# Fitting an antibody to a MIP18 family-like domain

A surface that mixes charged and oily side chains poses a chemical problem: a binder must cover the nonpolar groups while compensating the polar ones for the water they lose. The target here, a MIP18 family-like domain-containing protein from Lactobacillaceae, presented such a surface across its helices, strands and loops.

Target sequence: MATDEQKEKILTALENVIDPELGIDIVNLGLVYDVDLDEDGLATVNMTLTTMGCPLTDYLSDQINTALKVLPEVDDVDIELVWYPQWTPEMMSRYARISLGIG

Starting antibody Fv: VH: EVQLVESGGGLVQPGGSLKLSCAASGFTFRKYSMNWVRQAPGKGLEWVARIDNEYDLYDTYYADSVKDRFTISRDDSKNTAYLQMNNLKTEDTAVYYCARETPLGPGGFDYWGQGTLVTVSS VL: QTVVTQEPSLTVSPGGTVTLTCGSSTGAVTDGHRPNWVQQKPGQAPRGLIGSTSRRLSGTPARFSGSLLGGKAALTLSGVQPEDEAEYYCLLEYGGYAVFGGGTKLTVL

In silico complex, binder last:
Amino acid sequence: MATDEQKEKILTALENVIDPELGIDIVNLGLVYDVDLDEDGLATVNMTLTTMGCPLTDYLSDQINTALKVLPEVDDVDIELVWYPQWTPEMMSRYARISLGIG
Amino acid sequence: EVQLVESGGGLVQPGGSLKLSCAASGFTFRKYSMNWVRQAPGKGLEWVARIDNEYDLYDTYYADSVKDRFTISRDDSKNTAYLQMNNLKTEDTAVYYCARETPLGPGGFDYWGQGTLVTVSS
Amino acid sequence: QTVVTQEPSLTVSPGGTVTLTCGSSTGAVTDGHRPNWVQQKPGQAPRGLIGSTSRRLSGTPARFSGSLLGGKAALTLSGVQPEDEAEYYCLLEYGGYAVFGGGTKLTVL
Repeated sequence: MATDEQKEKILTALENVIDPELGIDIVNLGLVYDVDLDEDGLATVNMTLTTMGCPLTDYLSDQINTALKVLPEVDDVDIELVWYPQWTPEMMSRYARISLGIG
Repeated sequence: EVQLVESGGGLVQPGGSLKLSCAASGFTFRKYSMNWVRQAPGKGLEWVARIDNEYDLYDTYYADSVKDRFTISRDDSKNTAYLQMNNLKTEDTAVYYCARETPLGPGGFDYWGQGTLVTVSS
Repeated sequence: QTVVTQEPSLTVSPGGTVTLTCGSSTGAVTDGHRPNWVQQKPGQAPRGLIGSTSRRLSGTPARFSGSLLGGKAALTLSGVQPEDEAEYYCLLEYGGYAVFGGGTKLTVL
């Protein structure tokens, strides 16, 4: 499956995907639980949602697709919503918590 | 290929000091939190300290058993984490491992080094 | 003070199924404790298996699964192989600090 280098590239690209309700990228919000890339160029994003942010919309899905398809290894994107483990505010980076005013 | 290589272990008398290093390669070091975990001979694992990545503003955390005696630090320009150990006690005798923590929301210690032995004995 | 408790030893036959548990002295284990599972074979460095309750880390075989069960974290091995003979540690987080359990020695006979 994906090498560590490929996973890091995907995570870095996802830092460009901003939650429009919160104004913070989905990686710093702790919403990304796993990433993978198969031999056919399919990137899989395992992610969750919060009651604080927006739901997965066509807009957010389009932003994820756009961000990852910049990578030459990525031909297509599959977004898998997962609910376990349950997201908690502690999954946010401190950068994200400070930006949202909750420390 | 992610690699973590600990060094700096050795024999020291009680009350002495040592500084351990964890040299990292194969990943963008500043994006990962780093942990020290120790294992006394014939015993289980004990978490010692953590220093967070740049997104978590390099926060540090310590086990109560080492608080005020040990200091974790990092130098991102050298891809290296450190553990300064002062006022060492015989119960600090252990193999010391460094472990990388994934920045994914759930976390997890995904890579470990081979360890370095610290022996505190008179 | 905080104690994380695991079975000291368990035995399973090759091909069998075994579940290891991880309890906290502070109460029920939840996803907020981000339970991790770590494998250590004799004479080797530890290896991460499971992050945050159920997430398999890179290279973890599919026969390993993590869950919450009866107020404890649980690691289930289905179809156990001889190479799974090892010591298994769970790690629970409590805000900024973390505590390992005492480890479970799994014997495959």

Every structure and binding effect below was computed, and none was measured. Binder residues carry the label VH or VL, and numbering runs sequentially along each chain. Each round began from the current lead, the best design up to that point.

## Round 1: VH Y32G

Introduced into the starting binder, VH Y32G was predicted to be neutral for binding. VH Tyr32, in CDR-H1, had only grazed target Glu8, and glycine made no lasting contact. VH Phe27 and VH Arg100 engaged that glutamate instead, perhaps making up for the missing ring. The replacement was not kept.

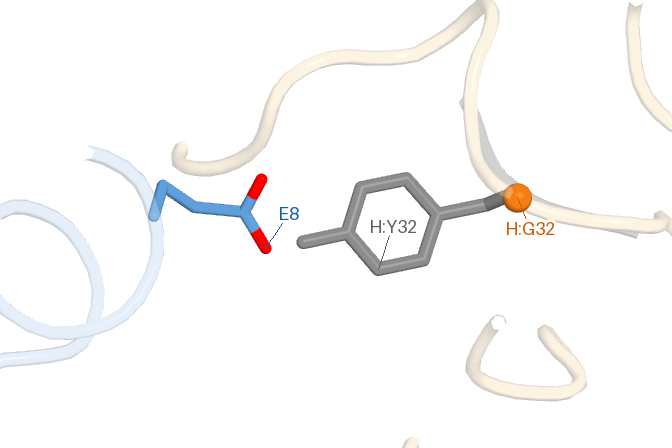
VH Y32G near target Glu8, with the old side chain in gray, the new residue in orange and the target in blue. In every panel, a dashed line is a polar contact in that particular model; the text goes by what most predictions agree on, which may be fewer bonds.

## Round 2: VH Y55L and P106F

Here VH Y55L and VH P106F were examined, and predicted binding was diminished. In CDR-H2, VH Tyr55 had packed against and hydrogen-bonded to target Glu15, while its backbone paired with that of target Tyr95. In CDR-H3, VH Pro106 had rested on target Tyr33. Leucine lacks tyrosine's hydroxyl, a plausible cost, but the variant could not be placed reliably and neither replacement could be singled out. Both were dropped.

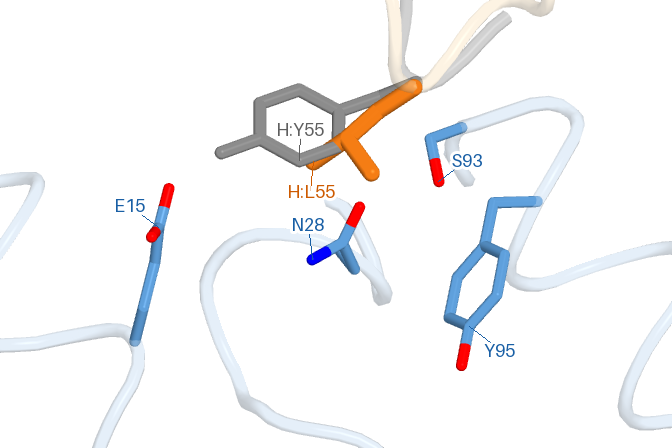
VH Y55L with target Glu15, Asn28, Ser93 and Tyr95.

## Round 3: VH D59T, VL R34G and VL R55N

With VH D59T, VL R34G and VL R55N, computed affinity decreased relative to the current lead. VH Asp59 had formed a salt bridge with target Arg94, and VL Arg55 another with target Asp34, whereas VL Arg34 had merely brushed target Glu90. No trustworthy binding geometry emerged. Lost charge pairing was a reasonable explanation, and the starting design stayed.

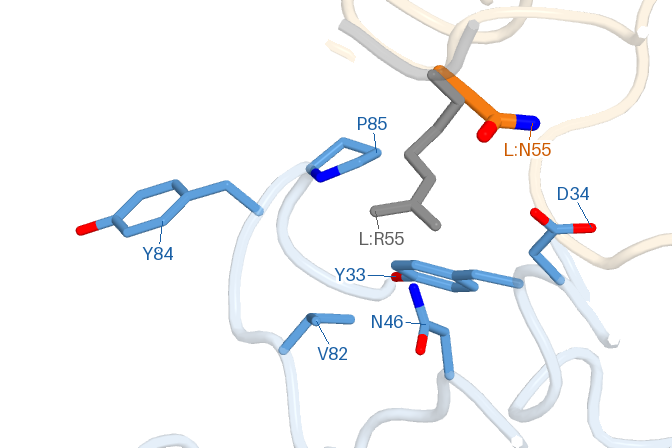
VL R55N with target residues including Asp34, Asn46 and Pro85.

## Round 4: VH D56S and P106L

Together, VH D56S and VH P106L were a neutral change for predicted binding. Serine preserved the aspartate's hydrogen bond to the backbone of target Arg94, and leucine lay against target Tyr33 as proline had. Nearby, VH Pro103 gained contact with target Leu11, while VH Gly105 lost its backbone bond to target Val32. The exchanges apparently balanced, and neither replacement was carried forward.

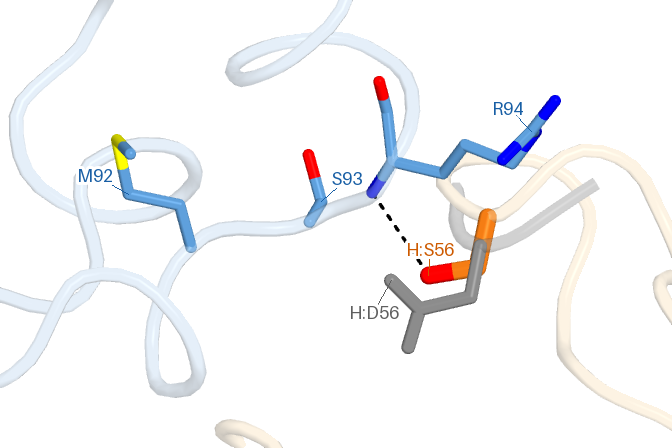
VH D56S beside target Met92, Ser93 and Arg94.

## Round 5: VH Y32A and Y111A

When VH Y32A and VH Y111A were examined, modelled binding weakened. VH Tyr111, in CDR-H3, had both leaned on and hydrogen-bonded to target Asp4, whereas VH Tyr32 hardly reached target Glu8. Since glycine had been tolerated at VH position 32, suspicion fell on the loss of VH Tyr111, although the modelled complex was too uncertain to confirm it. The pair was set aside.

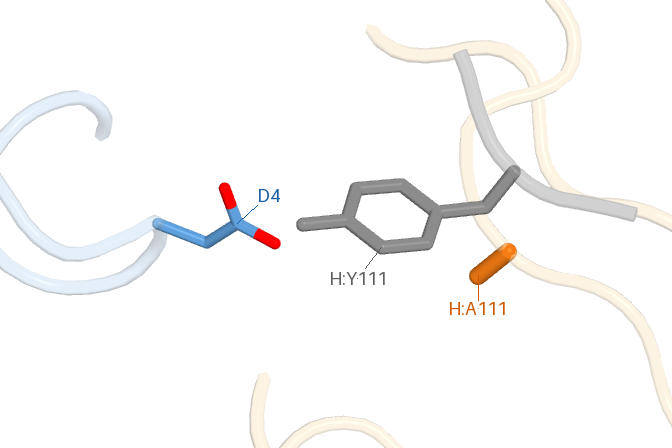
VH Y111A near target Asp4.

## Round 6: VL S52V

Variant VL S52V roughly matched the current lead in predicted affinity. In CDR-L2, serine had scarcely met target Pro85, and valine packed against its ring. The two nonpolar groups were chemically compatible, but the added contact brought no evident benefit, so serine remained.

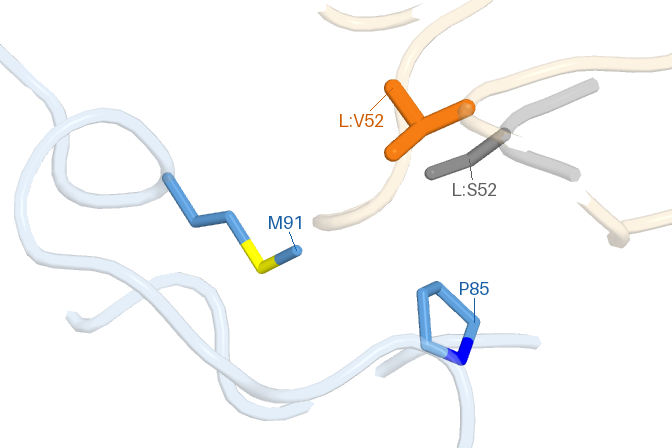
VL S52V with target Pro85 and Met91.

## Round 7: VH P106L

Introduced alone, VH P106L was an improvement for predicted binding. Leucine actually touched target Tyr33 less than proline had, so local packing did not explain the result. Elsewhere, hydrogen bonds appeared from VH Tyr32 to target Glu8 and from VL Asp31 to target Tyr84, while some contacts disappeared, including the backbone bond from VH Gly105 to target Val32.

Removing proline's constraint may have let the antibody settle differently, a benefit that VH D56S possibly masked in round 4. This variant became the current lead.

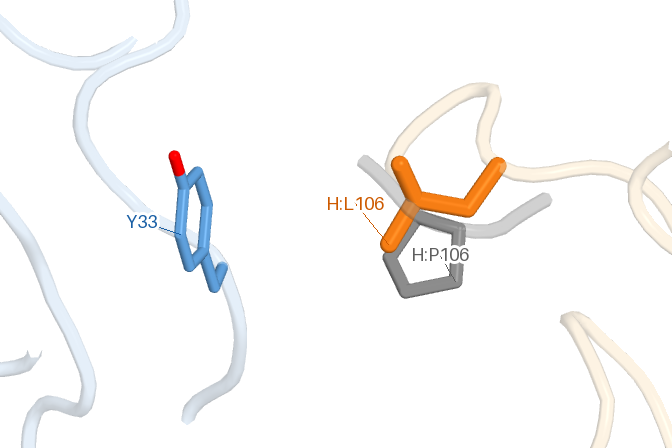
VH P106L near target Tyr33, with the old binder laid onto the new pose.

## Round 8: VH Y32P

Here VH Y32P was examined, and predicted binding was greatly diminished. VH Tyr32 now donated a hydrogen bond to target Glu8, which proline could not supply, and the variant had no dependable bound structure. Proline also restricts the backbone and lacks an amide hydrogen, so it may have distorted CDR-H1 where glycine had earlier done no harm. Tyrosine was retained.

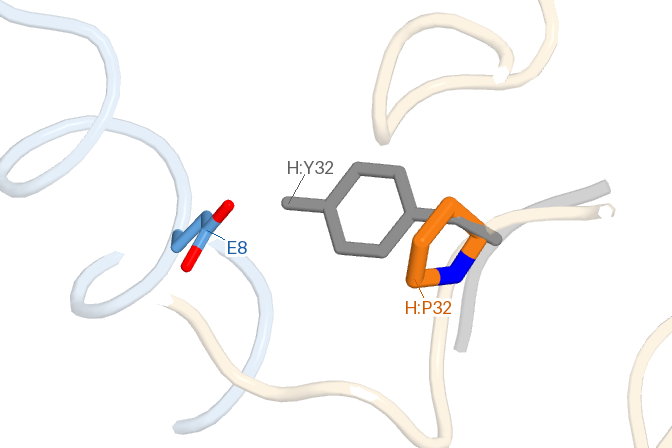
VH Y32P beside target Glu8.

## Round 9: VH L104Y

With VH L104Y, computed affinity decreased relative to the current lead. VH Leu104, in CDR-H3, had packed against target Leu11 and Tyr33. Tyrosine kept both contacts and extended to target Asp34 and Val35, yet made no hydrogen bond to them. Covering polar groups without pairing them may have cost more than the packing returned. The lead was unchanged.

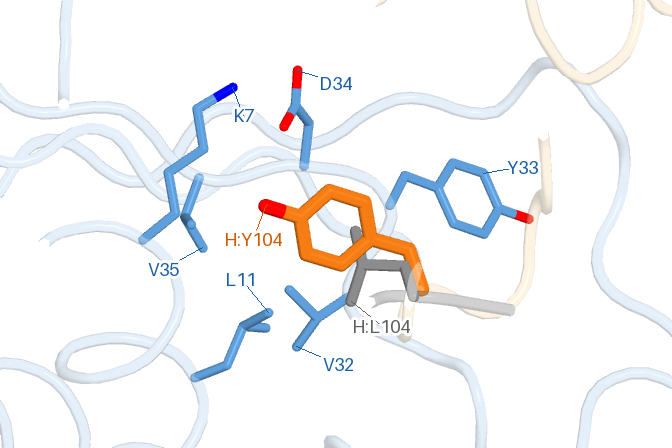
VH L104Y among target residues including Leu11, Tyr33, Asp34 and Val35.

## Round 10: VH L104Y and G105R

Introduced together, VH L104Y and VH G105R were a large improvement for predicted binding. VH Gly105 had held no persistent contact, whereas arginine lay along target Met91 and hydrogen-bonded to the backbones of target Met91 and Met92. Its long side chain, tipped with donors, suited exposed loop carbonyls. VH Tyr104 contacted target Leu11 and Val35 and now hydrogen-bonded to target Asp34, while VH Leu106 reached target Pro85.

Comparison with round 9 showed that arginine made the difference when tyrosine was present, though it was never tested alone. Both replacements entered the current lead.

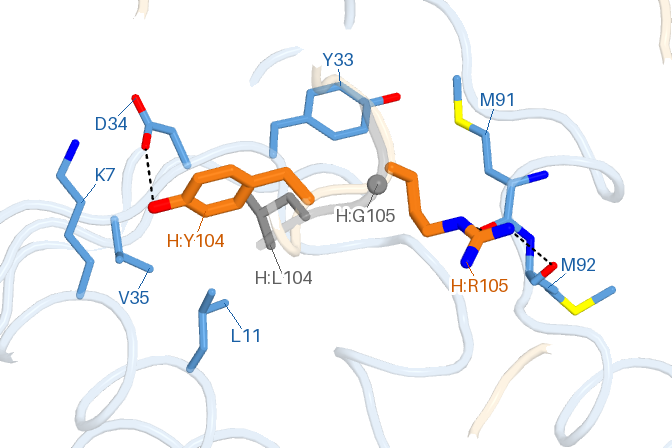
VH L104Y and G105R with target residues including Leu11, Asp34, Met91 and Met92.

## Round 11: VH K31L

When VH K31L was examined, modelled binding was essentially unaffected. In CDR-H1, lysine's salt bridge with target Glu15 gave way to leucine packing against target Glu8 and Thr12. At target Asp4, a salt bridge from VH Arg100 appeared as the hydrogen bond from VH Tyr111 was lost. Exposed ion pairs often contribute little net energy, which could explain the even trade. The lead kept its lysine.

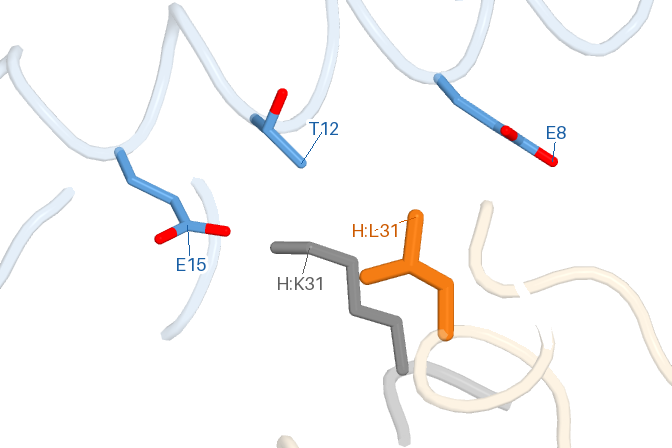
VH K31L with target Glu8, Thr12 and Glu15.

## Round 12: VH R105H and VL R55Y

For the variant carrying VH R105H and VL R55Y, predicted affinity fell far below that of the current lead. Histidine still touched target Met91 but lost arginine's hydrogen bonds to the target backbone. VL Tyr55 exchanged a hydrogen bond to target Asn46 for bonds to target Lys7 and Asp34. Histidine's shorter reach seemed the likelier cause, although the pair did not isolate it. The variant was discarded.

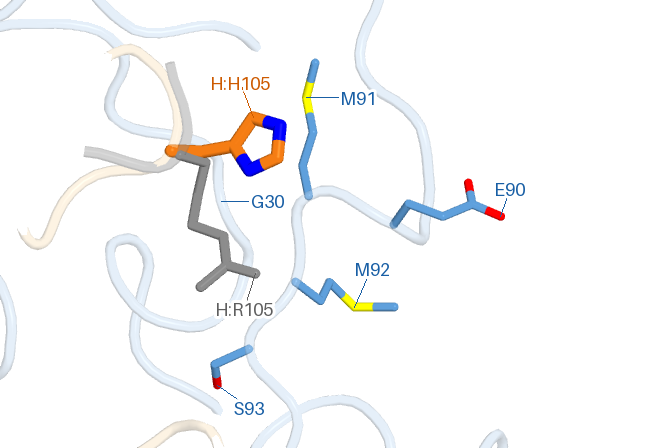
VH R105H near target Gly30 and the stretch from Glu90 to Ser93.

## Round 13: VH K31L, VL G32R and VL R55Y

In combination, VH K31L, VL G32R and VL R55Y improved predicted binding. VH Leu31 repeated the trade seen in round 11. In CDR-L1, VL Arg32 formed a salt bridge with target Glu90, where glycine had offered no stable contact. VL Tyr55 again gave up target Asn46 to bond with target Lys7 and Asp34, a role suited to a hydroxyl that can both accept and donate.

Because VH K31L had been neutral alone, the gain probably involved the VL replacements, whose shares could not be separated. All three joined the current lead.

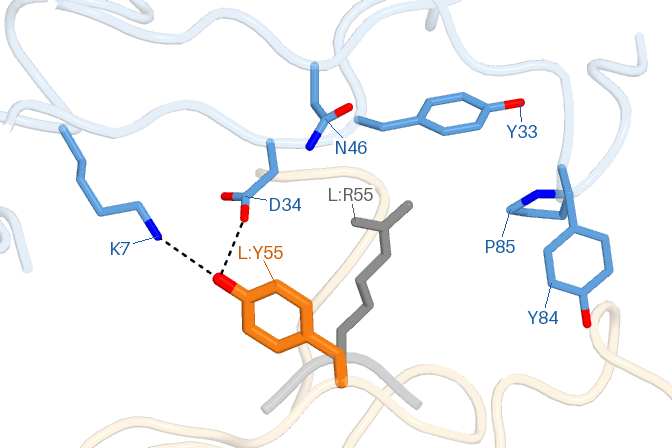
VL R55Y with target residues including Lys7, Asp34 and Asn46.

## Round 14: VH L57A and D59I

Here VH L57A and VH D59I were examined, and computed binding was sharply diminished. In CDR-H2, VH Leu57 had covered target Arg94 and Tyr95, while VH Asp59 paired with the arginine's charge. Alanine offered less surface and isoleucine no charge, so the hold on this helix presumably loosened, though no reliable complex was obtained. Neither replacement was adopted.

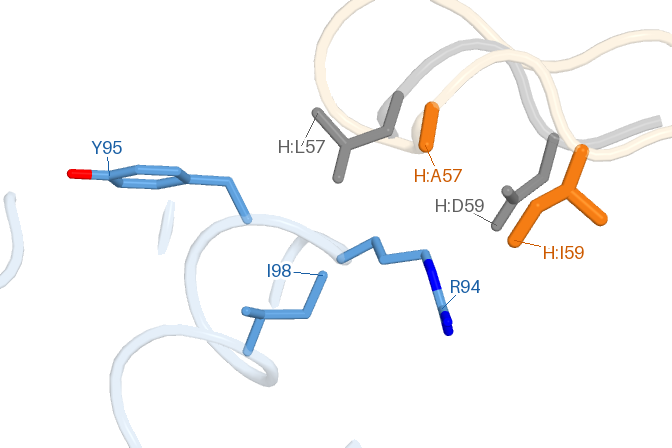
VH L57A and D59I with target Arg94, Tyr95 and Ile98.

## Round 15: VH Y32F, VH Y111F and VL Y55G

With VH Y32F, VH Y111F and VL Y55G, predicted affinity dropped far below that of the current lead. VH Phe32 still lay against target Glu8 but lost the hydrogen bond, and VH Phe111 lost an already marginal contact with target Asp4. VL Gly55 gave up both target Lys7 and Asp34. Leaving these charges with fewer partners probably mattered, but the cost could not be assigned to one replacement. The lead stood.

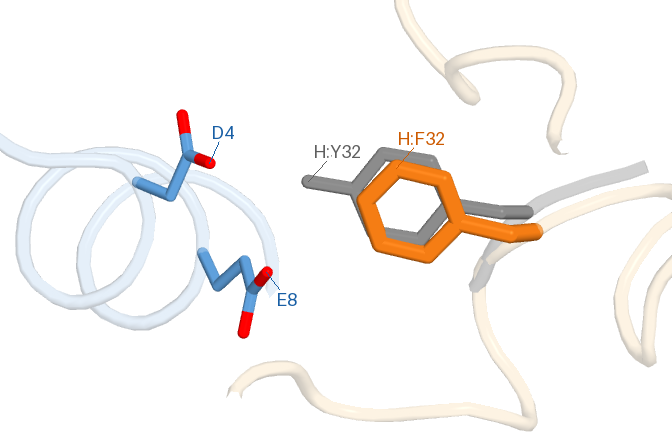
VH Y32F with target Asp4 and Glu8.

## The resulting design

The best design came from round 13 and carried VH K31L, L104Y, G105R and P106L, with VL G32R and R55Y. It was predicted to bind far better than the starting antibody, through a confidently modelled interface.

Final sequence: VH: EVQLVESGGGLVQPGGSLKLSCAASGFTFRLYSMNWVRQAPGKGLEWVARIDNEYDLYDTYYADSVKDRFTISRDDSKNTAYLQMNNLKTEDTAVYYCARETPYRLGGFDYWGQGTLVTVSS VL: QTVVTQEPSLTVSPGGTVTLTCGSSTGAVTDRHRPNWVQQKPGQAPRGLIGSTSYRLSGTPARFSGSLLGGKAALTLSGVQPEDEAEYYCLLEYGGYAVFGGGTKLTVL

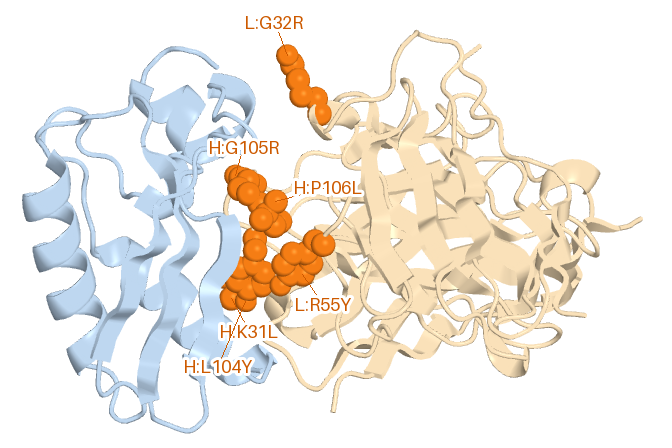
The final complex, with the target in pale blue, the binder in pale orange and side chains that differ from the start as orange spheres.

## What this target wants from a binder

The predictions favored a CDR-H3 that combined packing with backbone hydrogen bonds. A long donor, VH Arg105, reached target Met91, and the backbones of VH Arg105 and VH Leu106 paired with that of target Tyr33. VH Tyr104 covered target Lys7, Leu11 and Val35, but was favored only alongside the arginine.

Around this center, the models favored partners for the target's charges: tyrosine at VH 32, VH 55 and VL 55 for target Glu8, Glu15 and the Lys7–Asp34 pair, respectively, and arginine at VL 32 for target Glu90. Target Arg94 was served by nonpolar VH Leu57 and acidic VH Asp59. Much of this evidence came from combined replacements.

The predictions disfavored proline at VH 32 and combinations that shortened VH Arg105, stripped the tyrosine hydroxyls or removed the partners of target Arg94. Extra packing alone, as at VL 52 or VH 104, did not improve predicted binding.